A binder at this site has to satisfy two kinds of chemistry at once. The target, a DUF5626 domain-containing protein from Lactobacillus crispatus, presents strands and loops on which nonpolar and aromatic side chains lie among charged groups and exposed backbone. Covering the former sheds water profitably, whereas burying the latter costs energy unless a partner is supplied.

Target sequence: MKRTLILLTSAIMSVSSITLINEKSYPTEVIATTTWKKGMPKRLIGNWRHRPDTLEIRKNSVYVMPDNGAAVSKTKRIISRRIKRNQYQYKVFWREGGSYTGKITIKHTKKGMYAVFEGTSYKKMRN

Starting binder, a nanobody: DVQLQASGGGSVQAGGSLRLSCVASQNLSSFLYMGWYRQVPGSQRERVALISIDKTDYAGSVEGRFTISRDNAKNSIYLQMNNLKPEDSAVYYCRAYFARAYWGQGTQVTVSS

In silico complex, binder last:
Amino acid sequence: MKRTLILLTSAIMSVSSITLINEKSYPTEVIATTTWKKGMPKRLIGNWRHRPDTLEIRKNSVYVMPDNGAAVSKTKRIISRRIKRNQYQYKVFWREGGSYTGKITIKHTKKGMYAVFEGTSYKKMRN
Amino acid sequence: DVQLQASGGGSVQAGGSLRLSCVASQNLSSFLYMGWYRQVPGSQRERVALISIDKTDYAGSVEGRFTISRDNAKNSIYLQMNNLKPEDSAVYYCRAYFARAYWGQGTQVTVSS
């Protein structure tokens, strides 16, 4: 049985900015329990492979690319947070507008370290 | 969510030509890459061709025979396949890359000796 642990550690906060999507002004329950940080976490940075694709994670970009693909700068900014010991959520804001919210789960196996993203397991590449 | 619709497969004799099409549900300029993959039963999908805003790339086995192109007004990419050989017989899939990767439905290409 999955029970969402609801920690109602409430600090009273104003809700005066209802129409703005501002991660820093989000309602108290979200702000009080989780802090978003700029960029991708160091643990995730690197290249992760699931042939014929690479999940390329950098401080300020996350792309699924074909092998030997070159990164294209479409990212305005990224924020991320850890939501479980091995699970991260991130949000990419694009230069042309809009955003994408992703989740990455780290798995450790006998064959190596994997990043699970959108149902696919990408193996950490050396260097 | 992005949808990709591939078409244009069929049967031809060796030496013949086919043109595959893939229509995307959104503007092509929003993708980092688009491309074509193919799969023979019992094997993994293999990359055939890629296109980005400023370059193309081909598998060695099809270079010089296949040409990938795009038409932004029609939200489509194409694969022109010339001088087809029996070993080109496969299900062909289009793919798009952005924050994640997307697959289209396959289209069968059969090349007879």

All structures and changes in binding described here come from computation, not experiment. Numbering runs sequentially along each chain rather than by an antibody scheme. Edits are always to the binder, and each step is compared with the working design, the best so far.

The first step, p.Tyr33Trp in CDR1, is expected to enhance affinity and is kept. Like tyrosine, tryptophan lies against target Pro66 and Gly69 and hydrogen-bonds to the backbone of Ala70, although binder Arg47 loses its bond to the target's Asp67 backbone. The larger ring may cover this loop better, but the contacts alone do not explain the gain.

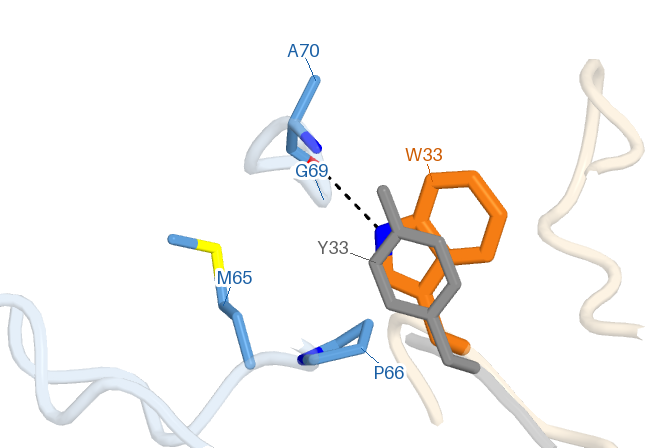
p.Tyr33Trp beside target Met65, Pro66, Gly69 and Ala70, with the old side chain gray, the new one orange and the target blue. In every panel, a dashed line is a polar contact in that particular model; the discussion ignores those that don't recur across predictions.

With p.Ser30Ile and p.Leu32Asn, both in CDR1, predicted affinity rises, and the pair joins the working design. Position 30 only grazes target Lys74 before and after. Position 32 trades leucine's packing against target Tyr63, Val72 and Lys74 for contact with Ala71 and a hydrogen bond to the Val72 backbone. That bond is a plausible source of the gain, though the edits are not tested separately.

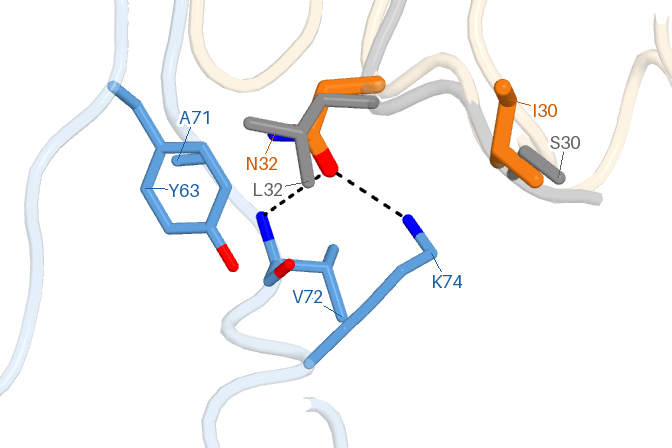
p.Leu32Asn and p.Ser30Ile with target Tyr63, Ala71, Val72 and Lys74.

In CDR3, p.Arg100Gly is expected to reduce affinity sharply. Arginine rests against target Phe117 and Glu118 and forms a salt bridge with the latter, while glycine hardly reaches either. A long side chain with a positive tip seems to supply packing and charge pairing together, and Arg100 stays.

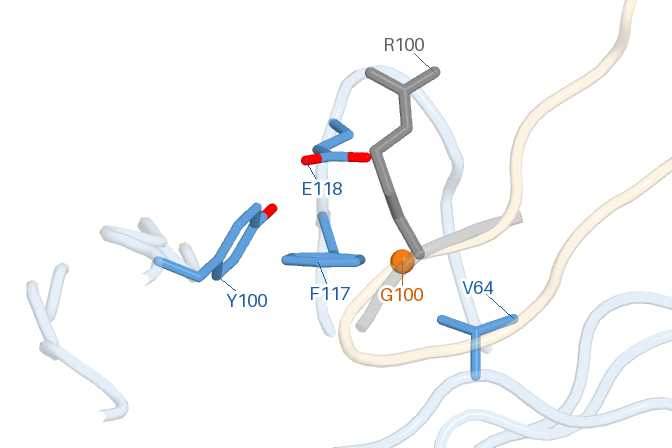
p.Arg100Gly with target Val64, Tyr100, Phe117 and Glu118.

Computed binding goes down steeply with p.Arg95Asn, also in CDR3, and the edit is dropped. Arginine makes a salt bridge with target Asp53, which short, neutral asparagine cannot reproduce. The variant has no reliably modelled binding mode, so blaming the missing charge remains an inference.

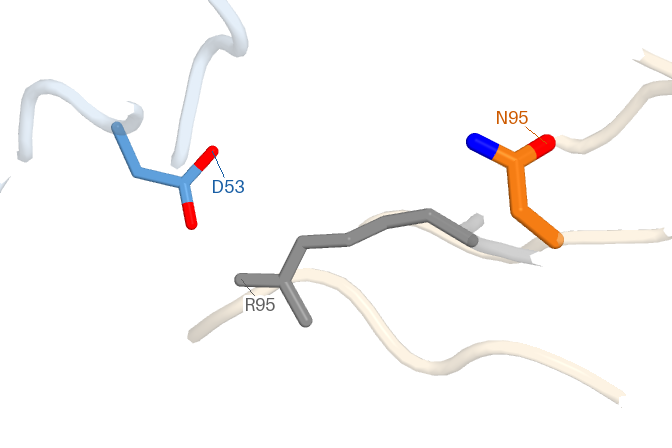
p.Arg95Asn with target Asp53.

The next step, p.Ser29Phe in CDR1, leaves predicted affinity essentially unchanged. Either side chain merely brushes target Lys74, so the ring apparently finds little to bury. Serine is retained.

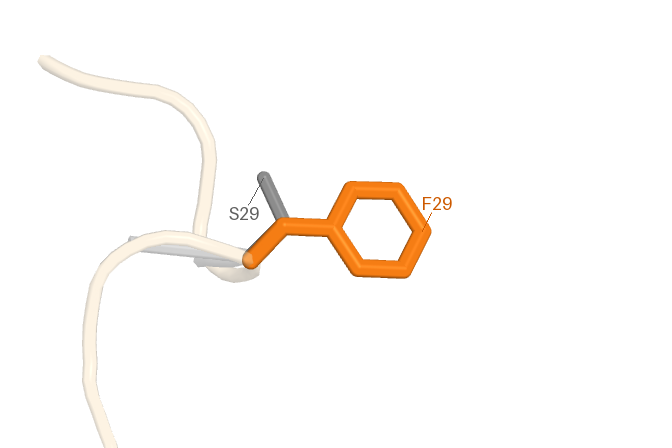
p.Ser29Phe, with no target residue near enough to be drawn.

The CDR3 edit p.Phe98Gly outperforms the working design in silico and is adopted. Phenylalanine's contacts with target Tyr63 and Trp94 disappear, while the backbone-to-backbone hydrogen bond with Val64 survives. Lost packing does not explain a gain; perhaps glycine lets the loop settle against the strand with less strain.

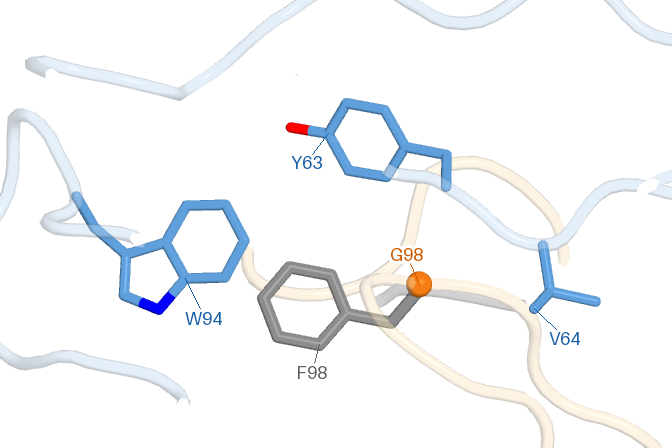
p.Phe98Gly with target Tyr63, Val64 and Trp94.

Back in CDR1, p.Asn32Ser is computed to be strongly unfavorable. Serine touches target Val72 but loses asparagine's bond to that residue's backbone and its contact with Ala71. Binder Ser29 also gives up a backbone hydrogen bond to target Lys74, and new contacts from positions 29 and 30 do not compensate. Asn32 stays, its amide probably having a reach that the hydroxyl lacks.

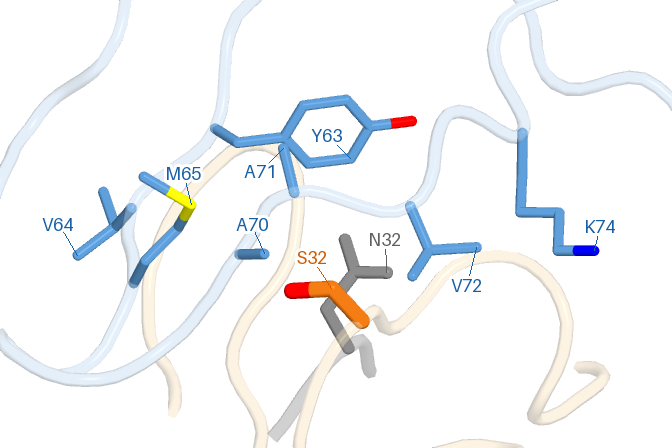
p.Asn32Ser with target Tyr63, Val64, Met65, Ala70, Ala71, Val72 and Lys74.

Predicted affinity falls a long way with p.Tyr97Glu in CDR3, which is discarded. Tyrosine hydrogen-bonds to target Asp53 and lies across Asp53, Val64, Met65 and Pro66. No trustworthy pose emerges for the variant, but glutamate would presumably remove the aromatic cover and bring a negative charge near the aspartate.

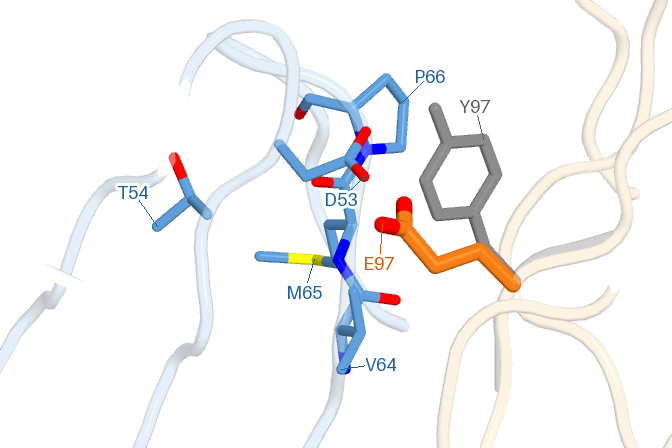
p.Tyr97Glu laid onto the earlier design's pose, with target Asp53, Thr54, Val64, Met65 and Pro66.

Together, p.Trp33Tyr, p.Ile53Glu and p.Arg95Lys are computed to be favorable, and all three are carried forward. The restored tyrosine keeps tryptophan's contacts and adds target Met65. In CDR2, where isoleucine had no lasting contact, binder Glu53 forms a salt bridge with target Lys74. Binder Lys95 preserves the bridge to target Asp53. The new charge pair is an attractive explanation, but no single edit can take the credit.

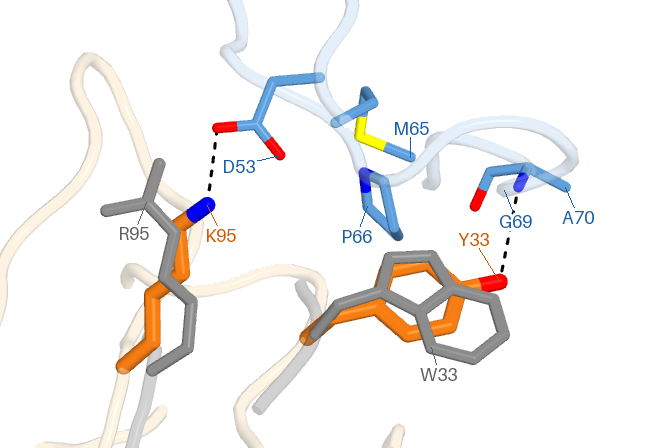
p.Trp33Tyr and p.Arg95Lys with target Asp53, Met65, Pro66, Gly69 and Ala70.

The pair p.Lys95Arg and p.Arg100Phe underperforms by a wide margin in silico and is set aside. Binder Lys95 pairs with target Asp53, and binder Arg100 with Glu118 while contacting Tyr100 and Phe117; the variant's placement is too uncertain to assign contacts. Since arginine serves at position 95 in earlier designs, suspicion falls on phenylalanine, which cannot form a salt bridge.

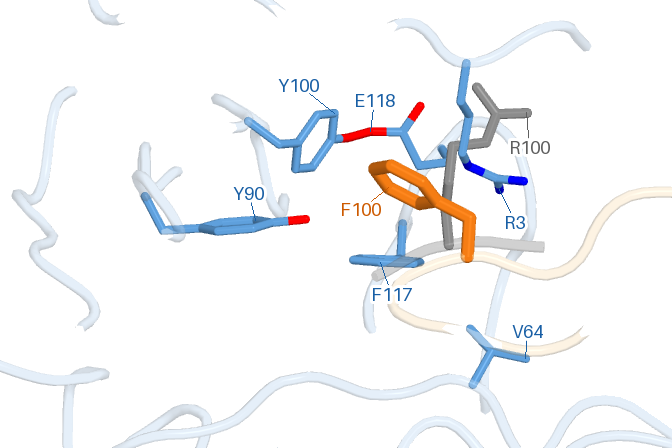
p.Arg100Phe with target Arg3, Val64, Tyr90, Tyr100, Phe117 and Glu118.

Combining p.Tyr33Trp, p.Leu50Met and p.Tyr102Ser makes computed binding go down markedly, and none is kept. Tryptophan loses target Met65 but retains the Ala70 backbone bond. Methionine in CDR2 meets target Pro66 as leucine does, and serine in CDR3 forfeits a faint contact with target Tyr100. These modest differences do not account for so large a loss, particularly as tryptophan is favorable in the first step.

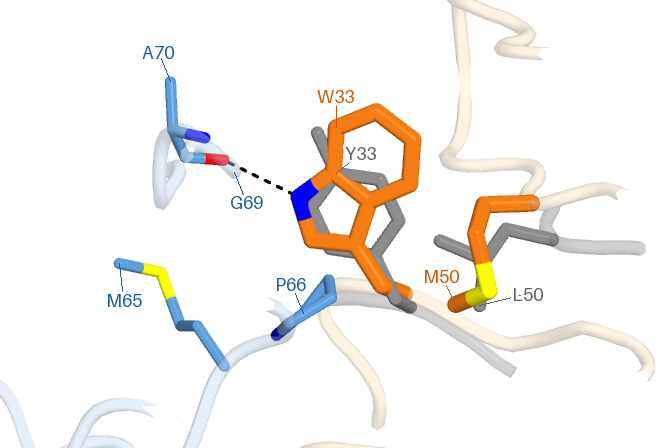
p.Tyr33Trp and p.Leu50Met with target Met65, Pro66, Gly69 and Ala70.

The combination of p.Tyr33His, p.Ala101Asp and p.Tyr102Phe is expected to reduce affinity greatly and is not adopted. Histidine keeps tyrosine's contacts and adds a hydrogen bond to target Tyr63. Aspartate, replacing a barely engaged alanine in CDR3, meets target Val64 and bonds to Tyr122, while phenylalanine makes no lasting contact. Meanwhile binder Asn32 loses target Met65, Ala71 and its Val72 backbone bond. The new bonds may come at this neighbor's expense, though the responsible edit is unknown.

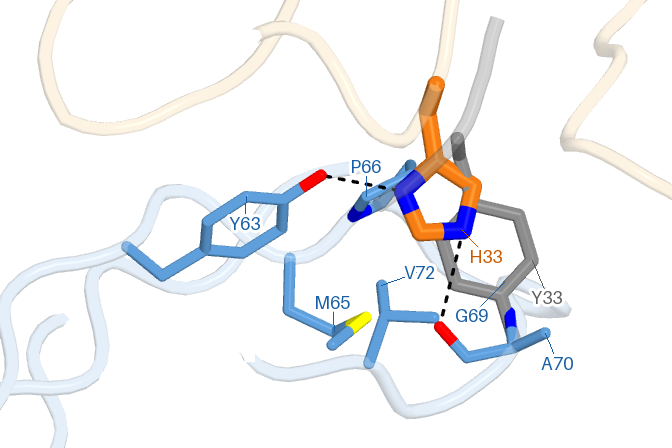
p.Tyr33His with target Tyr63, Met65, Pro66, Gly69, Ala70 and Val72.

With p.Tyr33Val alone, predicted affinity falls heavily, so tyrosine remains. Valine reaches target Pro66 but loses Met65, Gly69 and the hydrogen bond to the Ala70 backbone. A short, branched hydrocarbon has no donor for that bond and seems too small to span the loop.

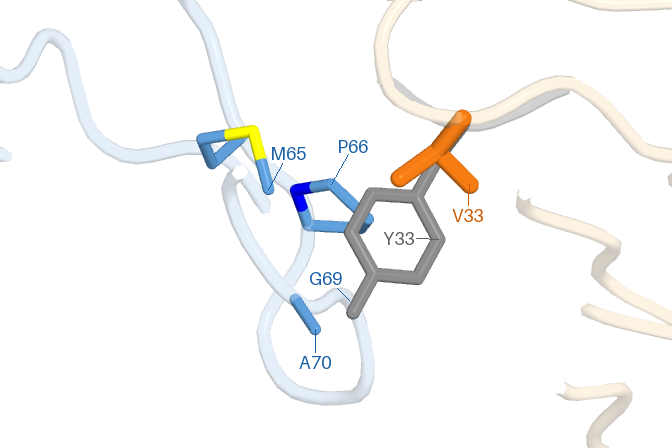
p.Tyr33Val with target Met65, Pro66, Gly69 and Ala70.

At the same position, p.Tyr33Asn underperforms in silico, though less severely, and is also dropped. Asparagine keeps target Pro66, Gly69 and the Ala70 backbone bond, and adds a bond to Tyr63. However, it loses Met65, and binder Asn32 loses contact with target Tyr63 and Met65. Hydrogen bonding apparently replaces only part of what a large ring provides.

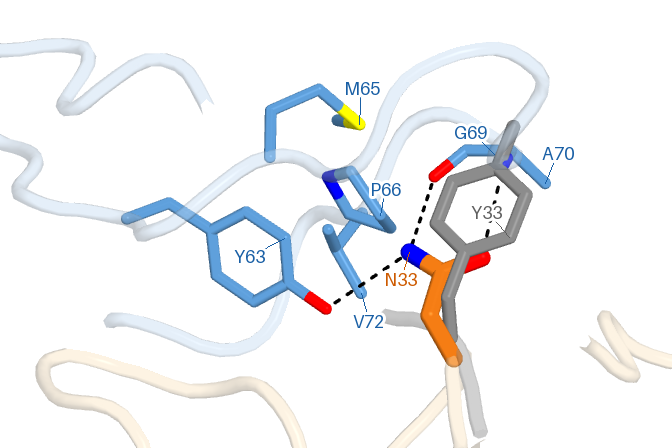
p.Tyr33Asn with target Tyr63, Met65, Pro66, Gly69, Ala70 and Val72.

Made together, p.Asn32Met and p.Tyr97Leu are computed to be unfavorable and are not retained. Methionine keeps asparagine's packing and extends it to target Lys74, but lacks the Val72 backbone bond. Leucine still covers target Val64 and Pro66 but loses Met65 and the bond to Asp53. Each edit exchanges a hydrogen-bonding group for a nonpolar one, and either could carry the cost.

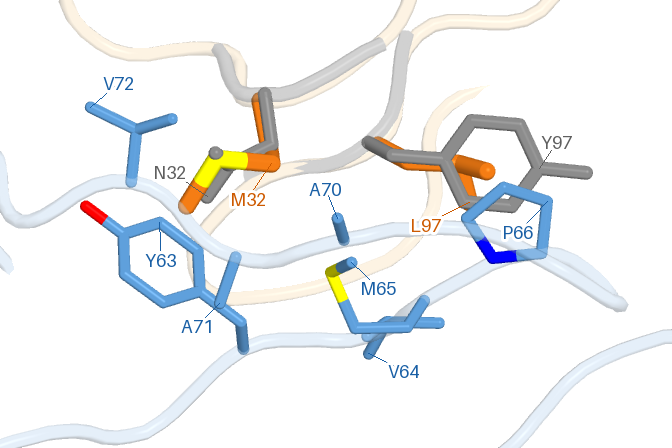
p.Asn32Met and p.Tyr97Leu with target Tyr63, Val64, Met65, Pro66, Ala70, Ala71 and Val72.

For p.Phe31Leu, p.Leu50Ile and p.Tyr102Arg, computed binding goes down substantially, and the working design stands. Position 31 in CDR1 stays marginal to target Lys74, isoleucine at 50 nearly loses target Pro66, and arginine at 102 gains a salt bridge with target Glu118. Binder Asn32 and Tyr33 both lose target Met65. Looser packing may outweigh the added charge pair, but the edits cannot be disentangled.

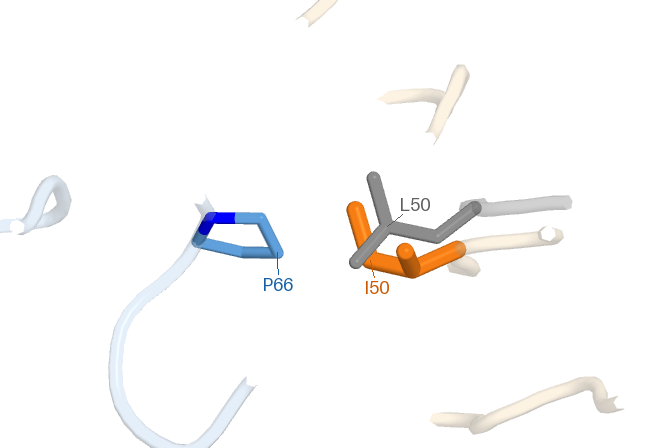
p.Leu50Ile with target Pro66.

The best design overall differs from the start by p.Ser30Ile, p.Leu32Asn, p.Ile53Glu, p.Arg95Lys and p.Phe98Gly. Its predicted affinity is far higher, and its interface is modelled with confidence.

Final sequence: DVQLQASGGGSVQAGGSLRLSCVASQNLSIFNYMGWYRQVPGSQRERVALISEDKTDYAGSVEGRFTISRDNAKNSIYLQMNNLKPEDSAVYYCKAYGARAYWGQGTQVTVSS

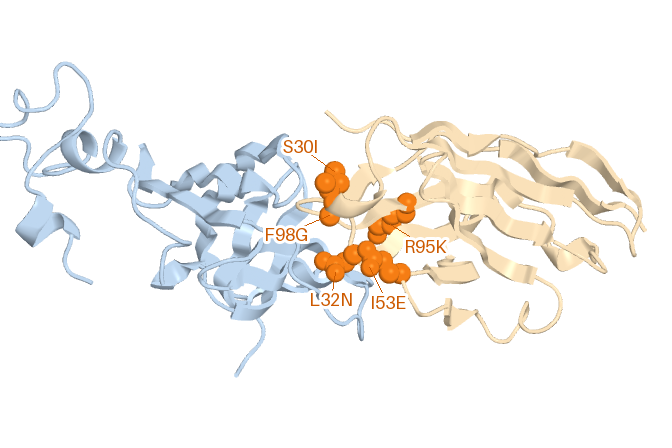
The whole final complex, with the target pale blue, the binder pale orange and side chains that differ from the start as orange spheres.

The predictions favor a binder that covers the target from Tyr63 to Val72 while bonding to its exposed backbone. In CDR1, that means asparagine at 32 for target Val72, and at 33 a large ring with a hydrogen-bond donor, tyrosine or tryptophan, for target Pro66 and Ala70. In CDR3, it means tyrosine at 97 to cover the strand and bond to target Asp53, and glycine rather than phenylalanine at 98, where the backbone pairs with target Val64.

Around this center, the predictions favor complementary charges: lysine or arginine at binder 95 for target Asp53, arginine at 100 for target Glu118 and, less certainly, glutamate at 53 for target Lys74. Leucine at 50 is best left against target Pro66, although it is never varied alone, and extra bulk at 29 brings nothing. The edits to avoid are those that shorten 32 or 33, neutralize 95 or 100, put an acid at 97, or gain a polar contact while loosening the hold of CDR1.